Scientist: The target is an HTH LytTR-type domain-containing protein from Paenibacillus.

Target sequence: MHLYTIDTLTVSKDELGTLGLVSVKVQDIIIIKSLSEKKRIIIHTLTDVYYTMGTLVYWETALNSSGYNFLVLDRSEMINQDKVILLNPKTGDAYFERIVNKQSKKCGVAYHRVKDFVEFMLKYNPEIQLM

Starting minibinder: MEGLSEAELETLIPALKRAMLIINKAKREADGGDAERRAELDRRLDSVARQLSTARRLLRAAQ

Co-folded model of the target and the binder:
Amino acid sequence: MHLYTIDTLTVSKDELGTLGLVSVKVQDIIIIKSLSEKKRIIIHTLTDVYYTMGTLVYWETALNSSGYNFLVLDRSEMINQDKVILLNPKTGDAYFERIVNKQSKKCGVAYHRVKDFVEFMLKYNPEIQLM
Amino acid sequence: MEGLSEAELETLIPALKRAMLIINKAKREADGGDAERRAELDRRLDSVARQLSTARRLLRAAQ
Repeated sequence: MHLYTIDTLTVSKDELGTLGLVSVKVQDIIIIKSLSEKKRIIIHTLTDVYYTMGTLVYWETALNSSGYNFLVLDRSEMINQDKVILLNPKTGDAYFERIVNKQSKKCGVAYHRVKDFVEFMLKYNPEIQLM
Repeated sequence: MEGLSEAELETLIPALKRAMLIINKAKREADGGDAERRAELDRRLDSVARQLSTARRLLRAAQ
């Protein structure tokens, strides 16, 4: 059972909104990036990219107050922590699918934070597979 | 925690996950600062992580 107050976001498929708005399930979101100077938010699912406005701080607060567990990695990126499947303990790269290739989406932290990040992720979800 | 029902465990687990995020954020905000504060937050994080591990195990046994 989950206690989410919302299930979807209304976002655009292109930066200028010329293709209209679509509904994206928050549970499908893996990575959110910020272009803070443009107040623009880039939303990644495994296969697609969507766009909305705002700041990373706003979206972290809003989503986590709605019952999700997005983890901020740096000033410009956060991940849906519950969607991480593979973790490279040497590089700190987190992946969101079992079979990865060069095109697979990933996120990580600065080199000096890799050890702490890996330790935290494994404590949070011990079922994460290590590469 | 062994007396908790399946429903109570299902409520507790998200709360423990949220606590881990809050403690981790506080720990990152203390980076490069007070070493005692950071160590205290590490101990709190470990305690919550152990509770989460126990809660997950109990929930699986109840299902």

All structures and outcomes here are computed, so experiments might show something different.

What does Asn24Phe/Leu45Thr do, with a substitution in each binder helix?

Colleague: It ranks far higher and becomes the incumbent. Asn24 touched only target Phe120, whereas Phe24 also reaches Leu71 and Phe117. Thr45 gives up leucine's contact with Phe120 and just grazes target Lys123. An aromatic ring probably suits this hydrophobic patch better than an amide, though the step doesn't separate the substitutions.

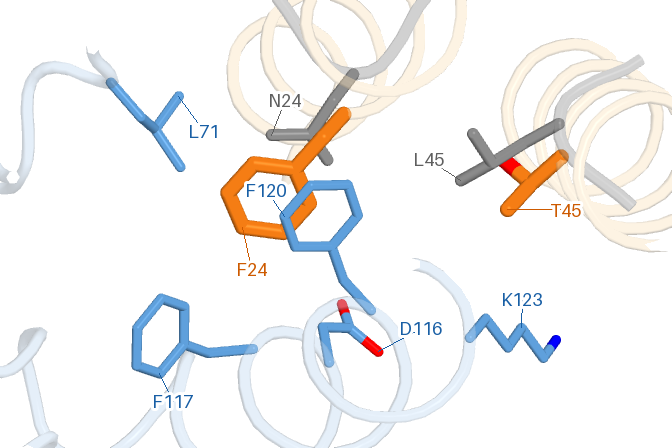
Asn24Phe/Leu45Thr near target Leu71, Phe117, Phe120 and Lys123, with old side chains gray, new ones orange and target residues blue. Here and below, any dashes link polar atoms that lie close in one sampled model; only those that persist from model to model count as bonds in the text.

Scientist: And Glu10Asp, early in the first helix?

Colleague: The ranking holds level, so Glu10 stays. Both acids hydrogen-bond to the backbone of target Met1, and aspartate's added contact with that residue brings no evident benefit.

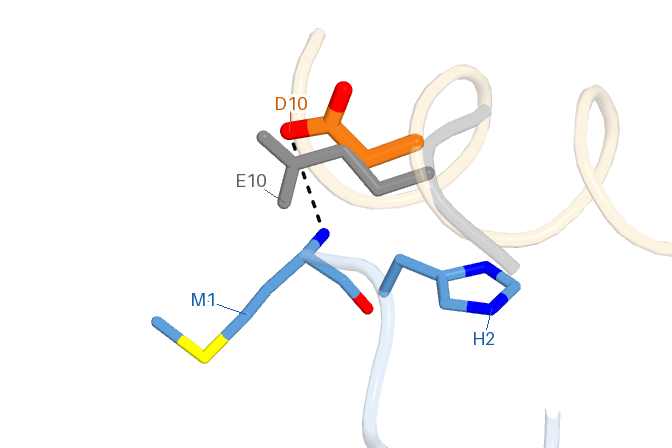
Glu10Asp beside target Met1 and His2.

Scientist: What about Glu10Phe/Lys17Arg, both in that helix?

Colleague: It comes out far behind in the prediction. Phe10 rests against target Met1, but its ring cannot make the hydrogen bond. Arg17 preserves the salt bridge to target Asp82 and adds Asn69, while binder Pro14 and Leu21 lose touch with target His2 and Tyr124, respectively. Either substitution could be responsible.

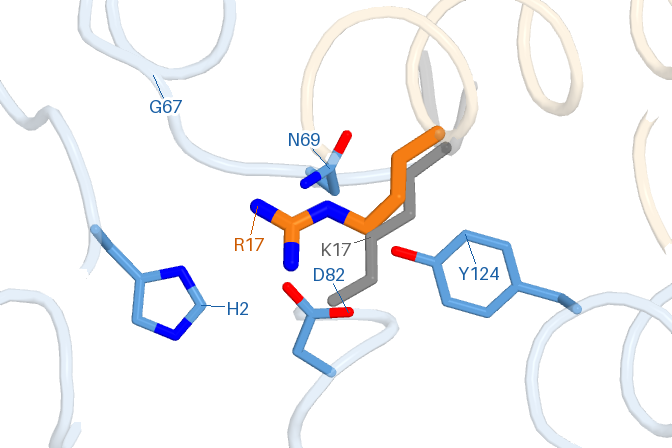
Lys17Arg near target Asn69, Asp82 and Tyr124.

Scientist: Further along the helix, how does Leu21Met/Lys27Asn fare?

Colleague: Predicted affinity decreases sharply. Met21 retains target Asn69 and Leu71 but loses leucine's contacts with Gln81, Phe120 and Tyr124. Neutral Asn27 forfeits the salt bridge to target Asp116. Packing and charge pairing both suffer, so I can't apportion the loss.

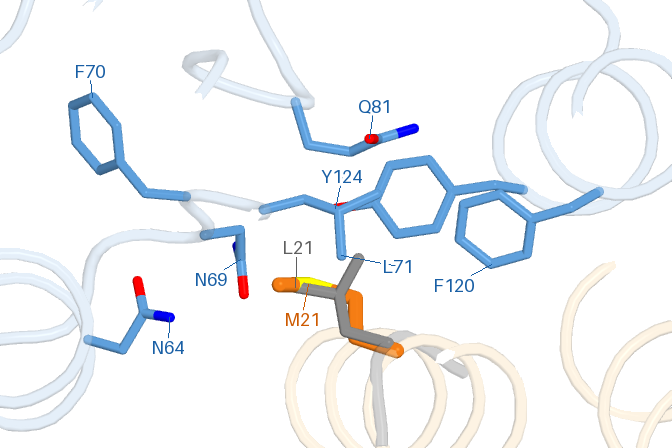
Leu21Met among target Asn69, Leu71, Gln81, Phe120 and Tyr124.

Scientist: What happens with Asp31Glu/Arg56Trp, in the binder's loop and second helix?

Colleague: That ranks worse. Glu31 still pairs with target Arg113 but drops the hydrogen bond to His112. Trp56 lies against target Pro126, replacing arginine's hydrogen bond to the Tyr124 backbone. The new packing may not repay the lost polar contacts.

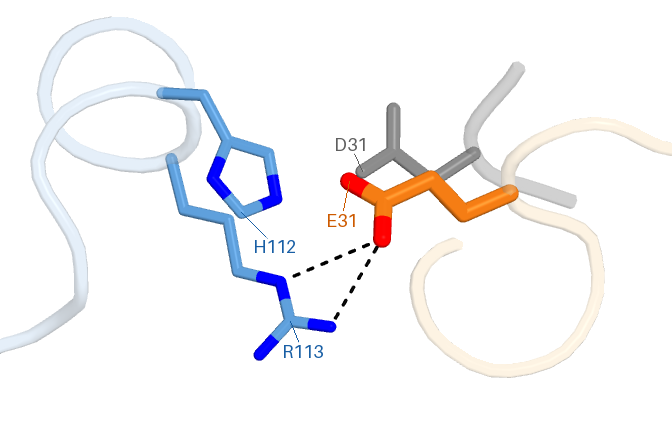
Asp31Glu beside target His112 and Arg113.

Scientist: Suppose the only substitution is Phe24Met.

Colleague: It is predicted to impair binding severely. Methionine reaches target Leu71 and Phe120 but misses Phe117, and neighbouring binder residues Lys25 and Lys27 lose contacts too. I infer that a flexible hydrophobic chain cannot fill this site as a broad, flat ring does.

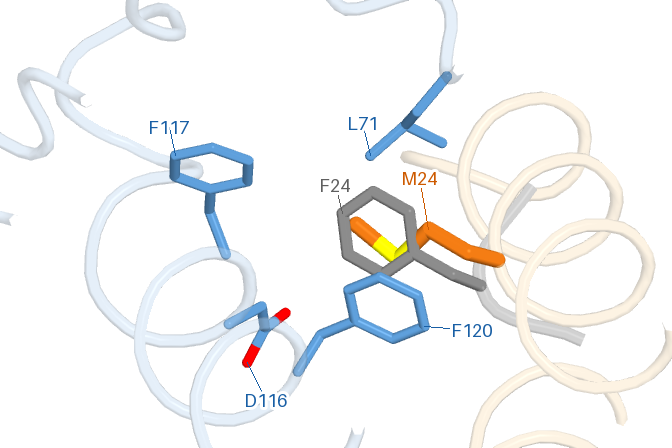
Phe24Met with target Leu71, Phe117 and Phe120.

Scientist: And Thr45Phe, in the second helix?

Colleague: Predicted affinity increases, making this the incumbent. Where threonine only brushed target Lys123, phenylalanine lies against both Lys123 and Phe120. Covering more of that target helix apparently outweighs the losses elsewhere, including the salt bridge from binder Lys27 to target Asp116.

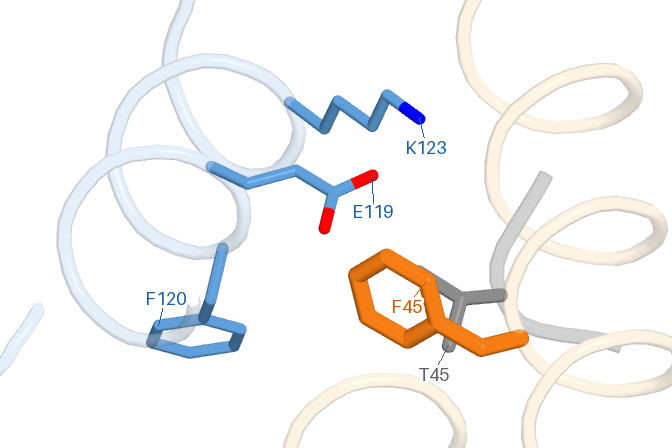
Thr45Phe near target Glu119, Phe120 and Lys123.

Scientist: What does Arg28Phe/Arg56Ala do, removing an arginine from each helix?

Colleague: It ranks lower. Phe28 contacts target Val109 and Arg113 but gives up the hydrogen bond to the Val72 backbone. Ala56 has no lasting contact with the target, and binder Lys17 loses its bridge to target Asp82. The cost could come from either position.

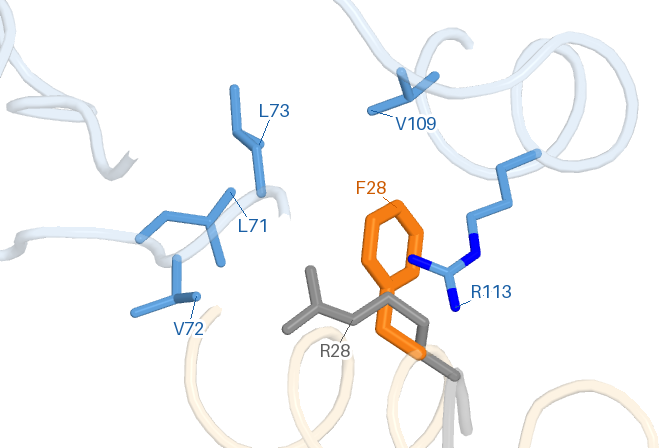
Arg28Phe near target Val72, Val109 and Arg113.

Scientist: How about Phe24Leu/Asp46Asn, again spanning both helices?

Colleague: This pair ranks far worse. Leu24 keeps target Leu71 and Phe120 but loses Phe117 and Asp116. Asn46 removes a like-charge approach to target Glu119, while reducing the Lys123 salt bridge to a hydrogen bond. Leucine misses Phe117 just as methionine did, so I suspect the missing ring, though Asn46 may contribute.

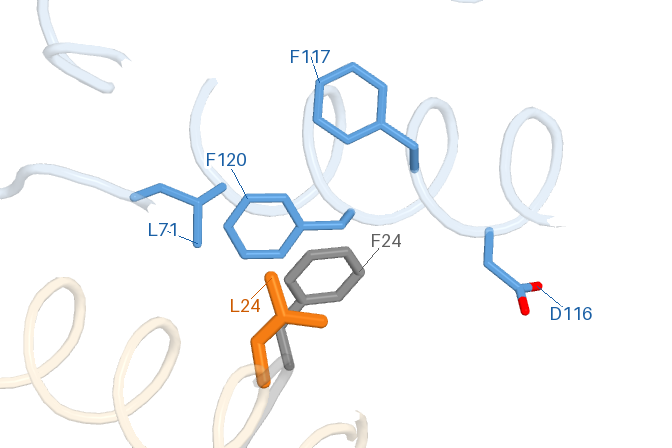
Phe24Leu with target Leu71, Asp116, Phe117 and Phe120.

Scientist: What of Arg56Val alone?

Colleague: Predicted affinity is essentially unchanged, and Arg56 stays. Valine loses the hydrogen bond to target Tyr124 and only skims Glu127. Meanwhile binder Leu52 meets Tyr124 and binder Arg60 pairs with Glu127, perhaps compensating. That hydrogen bond looks dispensable.

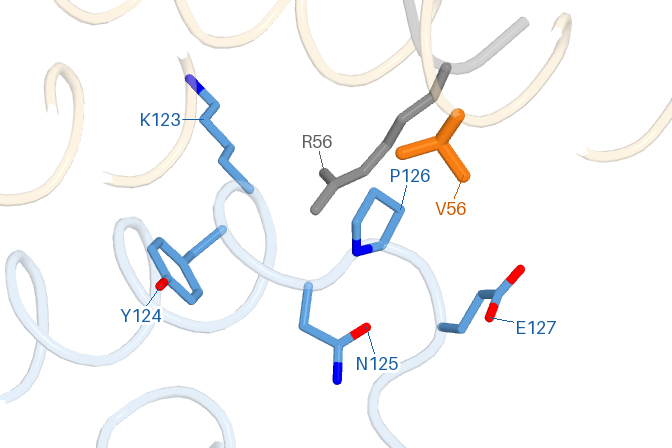
Arg56Val near target Tyr124, Pro126 and Glu127.

Scientist: And Glu10Asp/Ala49Lys, one in each helix?

Colleague: The design ranks much lower. Asp10 still hydrogen-bonds to target Met1. Lys49 touches target Lys123, as alanine did, but brings a long, positively charged side chain up to another lysine. Crowding or repulsion is plausible, although the contacts alone don't explain so large a drop.

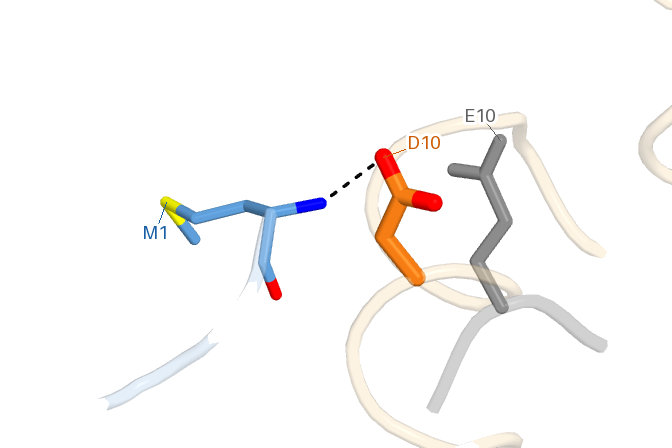
Glu10Asp next to target Met1.

Scientist: What does Glu10Asp do by itself on this incumbent?

Colleague: It ranks about the same and isn't kept. The backbone hydrogen bond with target Met1 fades to a glancing contact, at no apparent cost. That points to Ala49Lys as the main liability in the previous step.

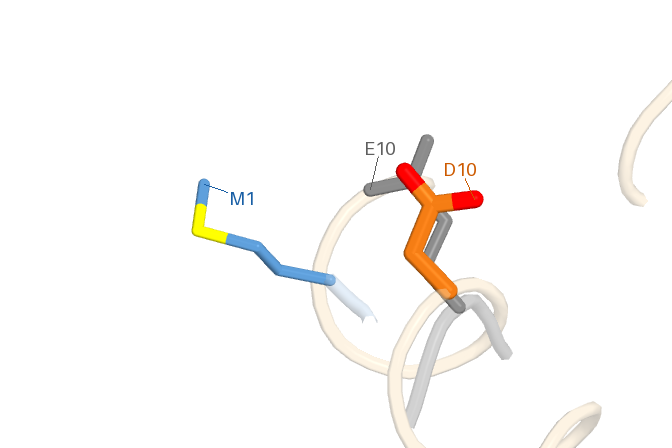
Glu10Asp alongside target Met1.

Scientist: How does Phe24Tyr/Arg28Lys compare, a turn apart in the first helix?

Colleague: It comes out level in the prediction, leaving the incumbent in place. Tyr24 keeps the ring's contacts with target Leu71, Asp116, Phe117 and Phe120, consistent with an aromatic preference. Lys28 preserves the hydrogen bond to target Val72 and adds a salt bridge to Asp74, while binder Asp46 loses its bridge to target Lys123.

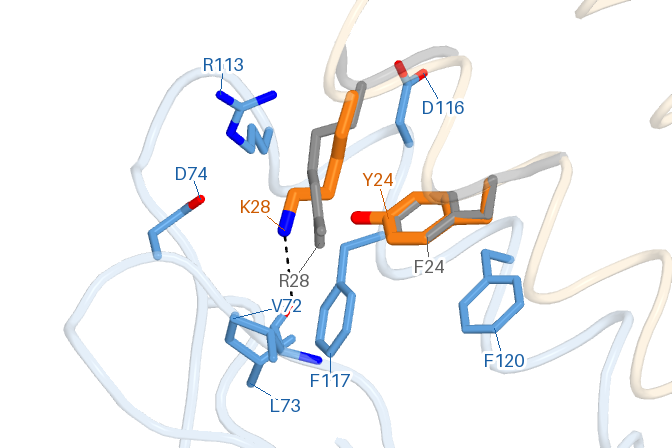
Phe24Tyr/Arg28Lys near target Val72, Asp74, Arg113, Phe117 and Phe120.

Scientist: And Leu21Met with no accompanying substitution?

Colleague: The ranking hardly moves, so Leu21 remains. Here methionine adds target Phe120 and Tyr124 to leucine's Asn69 and Leu71, suggesting either hydrophobic chain fits. That casts suspicion on Lys27Asn in the earlier pair, but the incumbent has changed since then.

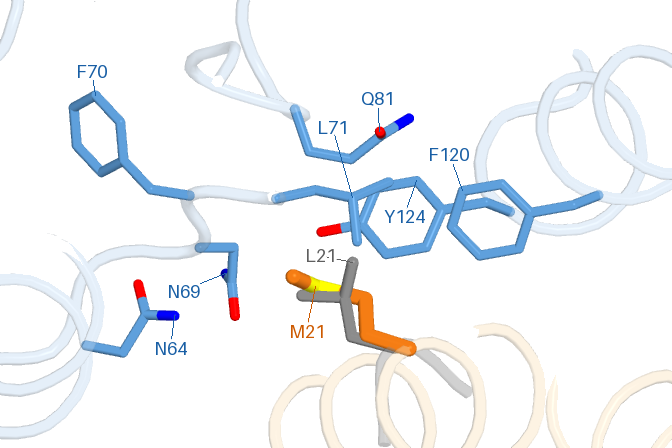
Leu21Met near target Asn69, Leu71, Phe120 and Tyr124.

Scientist: What about Thr11Asn, early in the first helix?

Colleague: There is no real change in predicted affinity, and Thr11 stays. Both small polar residues hydrogen-bond to the backbone of target Met1, so they seem interchangeable.

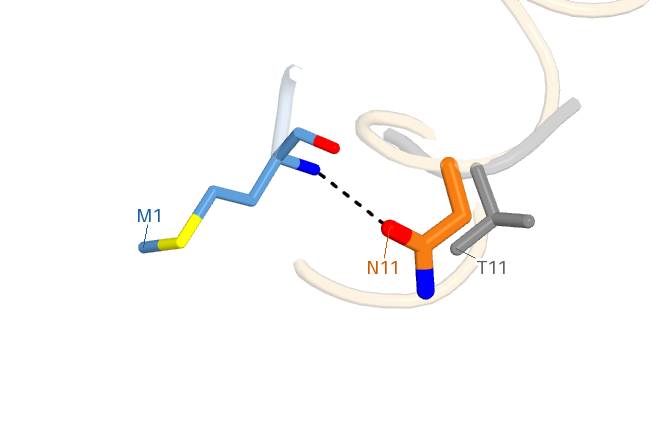
Thr11Asn beside target Met1.

Scientist: What comes of Lys17Leu/Asp31Phe, in the first helix and the loop?

Colleague: It is predicted to impair binding. Leu17 keeps contact with target Tyr124 but cannot form a salt bridge with Asp82. Phe31 lies against target His112, while binder Arg38 and Asp46 lose their bridges to target Asp116 and Lys123. The added hydrophobic surface seemingly fails to offset those losses, though neither substitution is isolated.

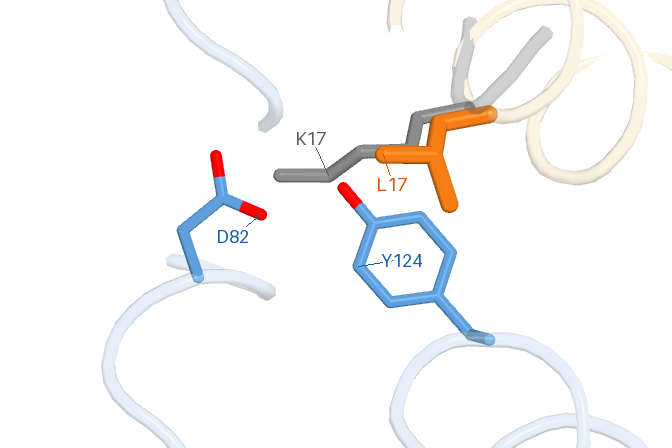
Lys17Leu near target Asp82 and Tyr124.

Scientist: And Met20Leu/Arg28Met, both in the first helix?

Colleague: That comes out ahead in the prediction and becomes the incumbent. Leu20 adds target Phe120 to the contacts with Lys123 and Tyr124. Met28 loses the hydrogen bond to target Val72 but lies against Leu73 and Arg113, and its backbone hydrogen-bonds to Arg113. Closer hydrophobic packing and less positive charge beside Arg113 could both help, so the credit belongs to the pair.

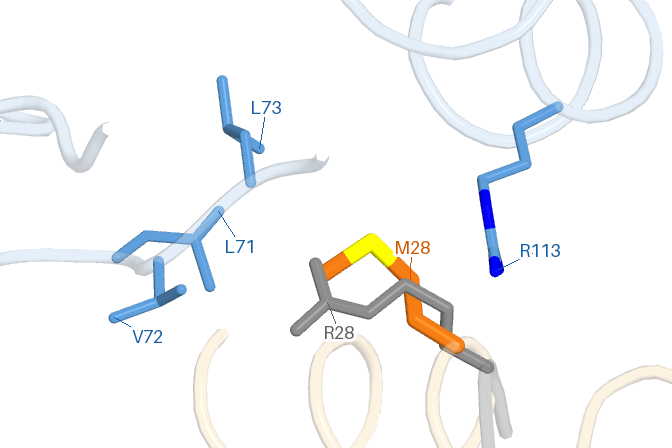
Arg28Met near target Leu71, Val72, Leu73 and Arg113.

Scientist: Which design is best overall?

Colleague: This incumbent, which carries Met20Leu/Asn24Phe/Arg28Met/Leu45Phe relative to the start. It ranks far higher than the starting design, and its interface is predicted with confidence.

Final sequence: MEGLSEAELETLIPALKRALLIIFKAKMEADGGDAERRAELDRRFDSVARQLSTARRLLRAAQ

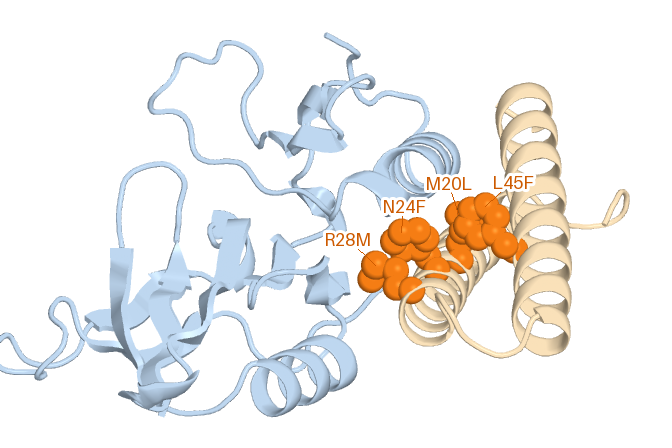
The final complex, with the target pale blue, the binder pale orange and side chains that differ from the start as orange spheres.

Scientist: So what does this target want from a binder?

Colleague: The predictions favor hydrophobic coverage of target Leu71, Phe117, Phe120 and Tyr124. The clearest preferences are an aromatic ring at binder position 24, reaching Phe117, and phenylalanine over threonine at 45, against target Phe120 and Lys123. Leucine or methionine fits binder position 21, while Leu20 and Met28 are favored as a pair.

Around that core, the best design keeps polar partners: binder Lys25 with target Glu60, and binder Asp31 with target His112 and Arg113. Binder Lys17 and Lys27 are sensible to retain, though the evidence comes only from paired substitutions. Binder positions 10, 11 and 56 tolerate aspartate, asparagine and valine, respectively, without predicted gain.

The predictions argue against methionine, and probably leucine, at binder position 24, against lysine at 49 facing target Lys123, and against assuming that a hydrophobic residue at the polar rim will repay the interactions it displaces.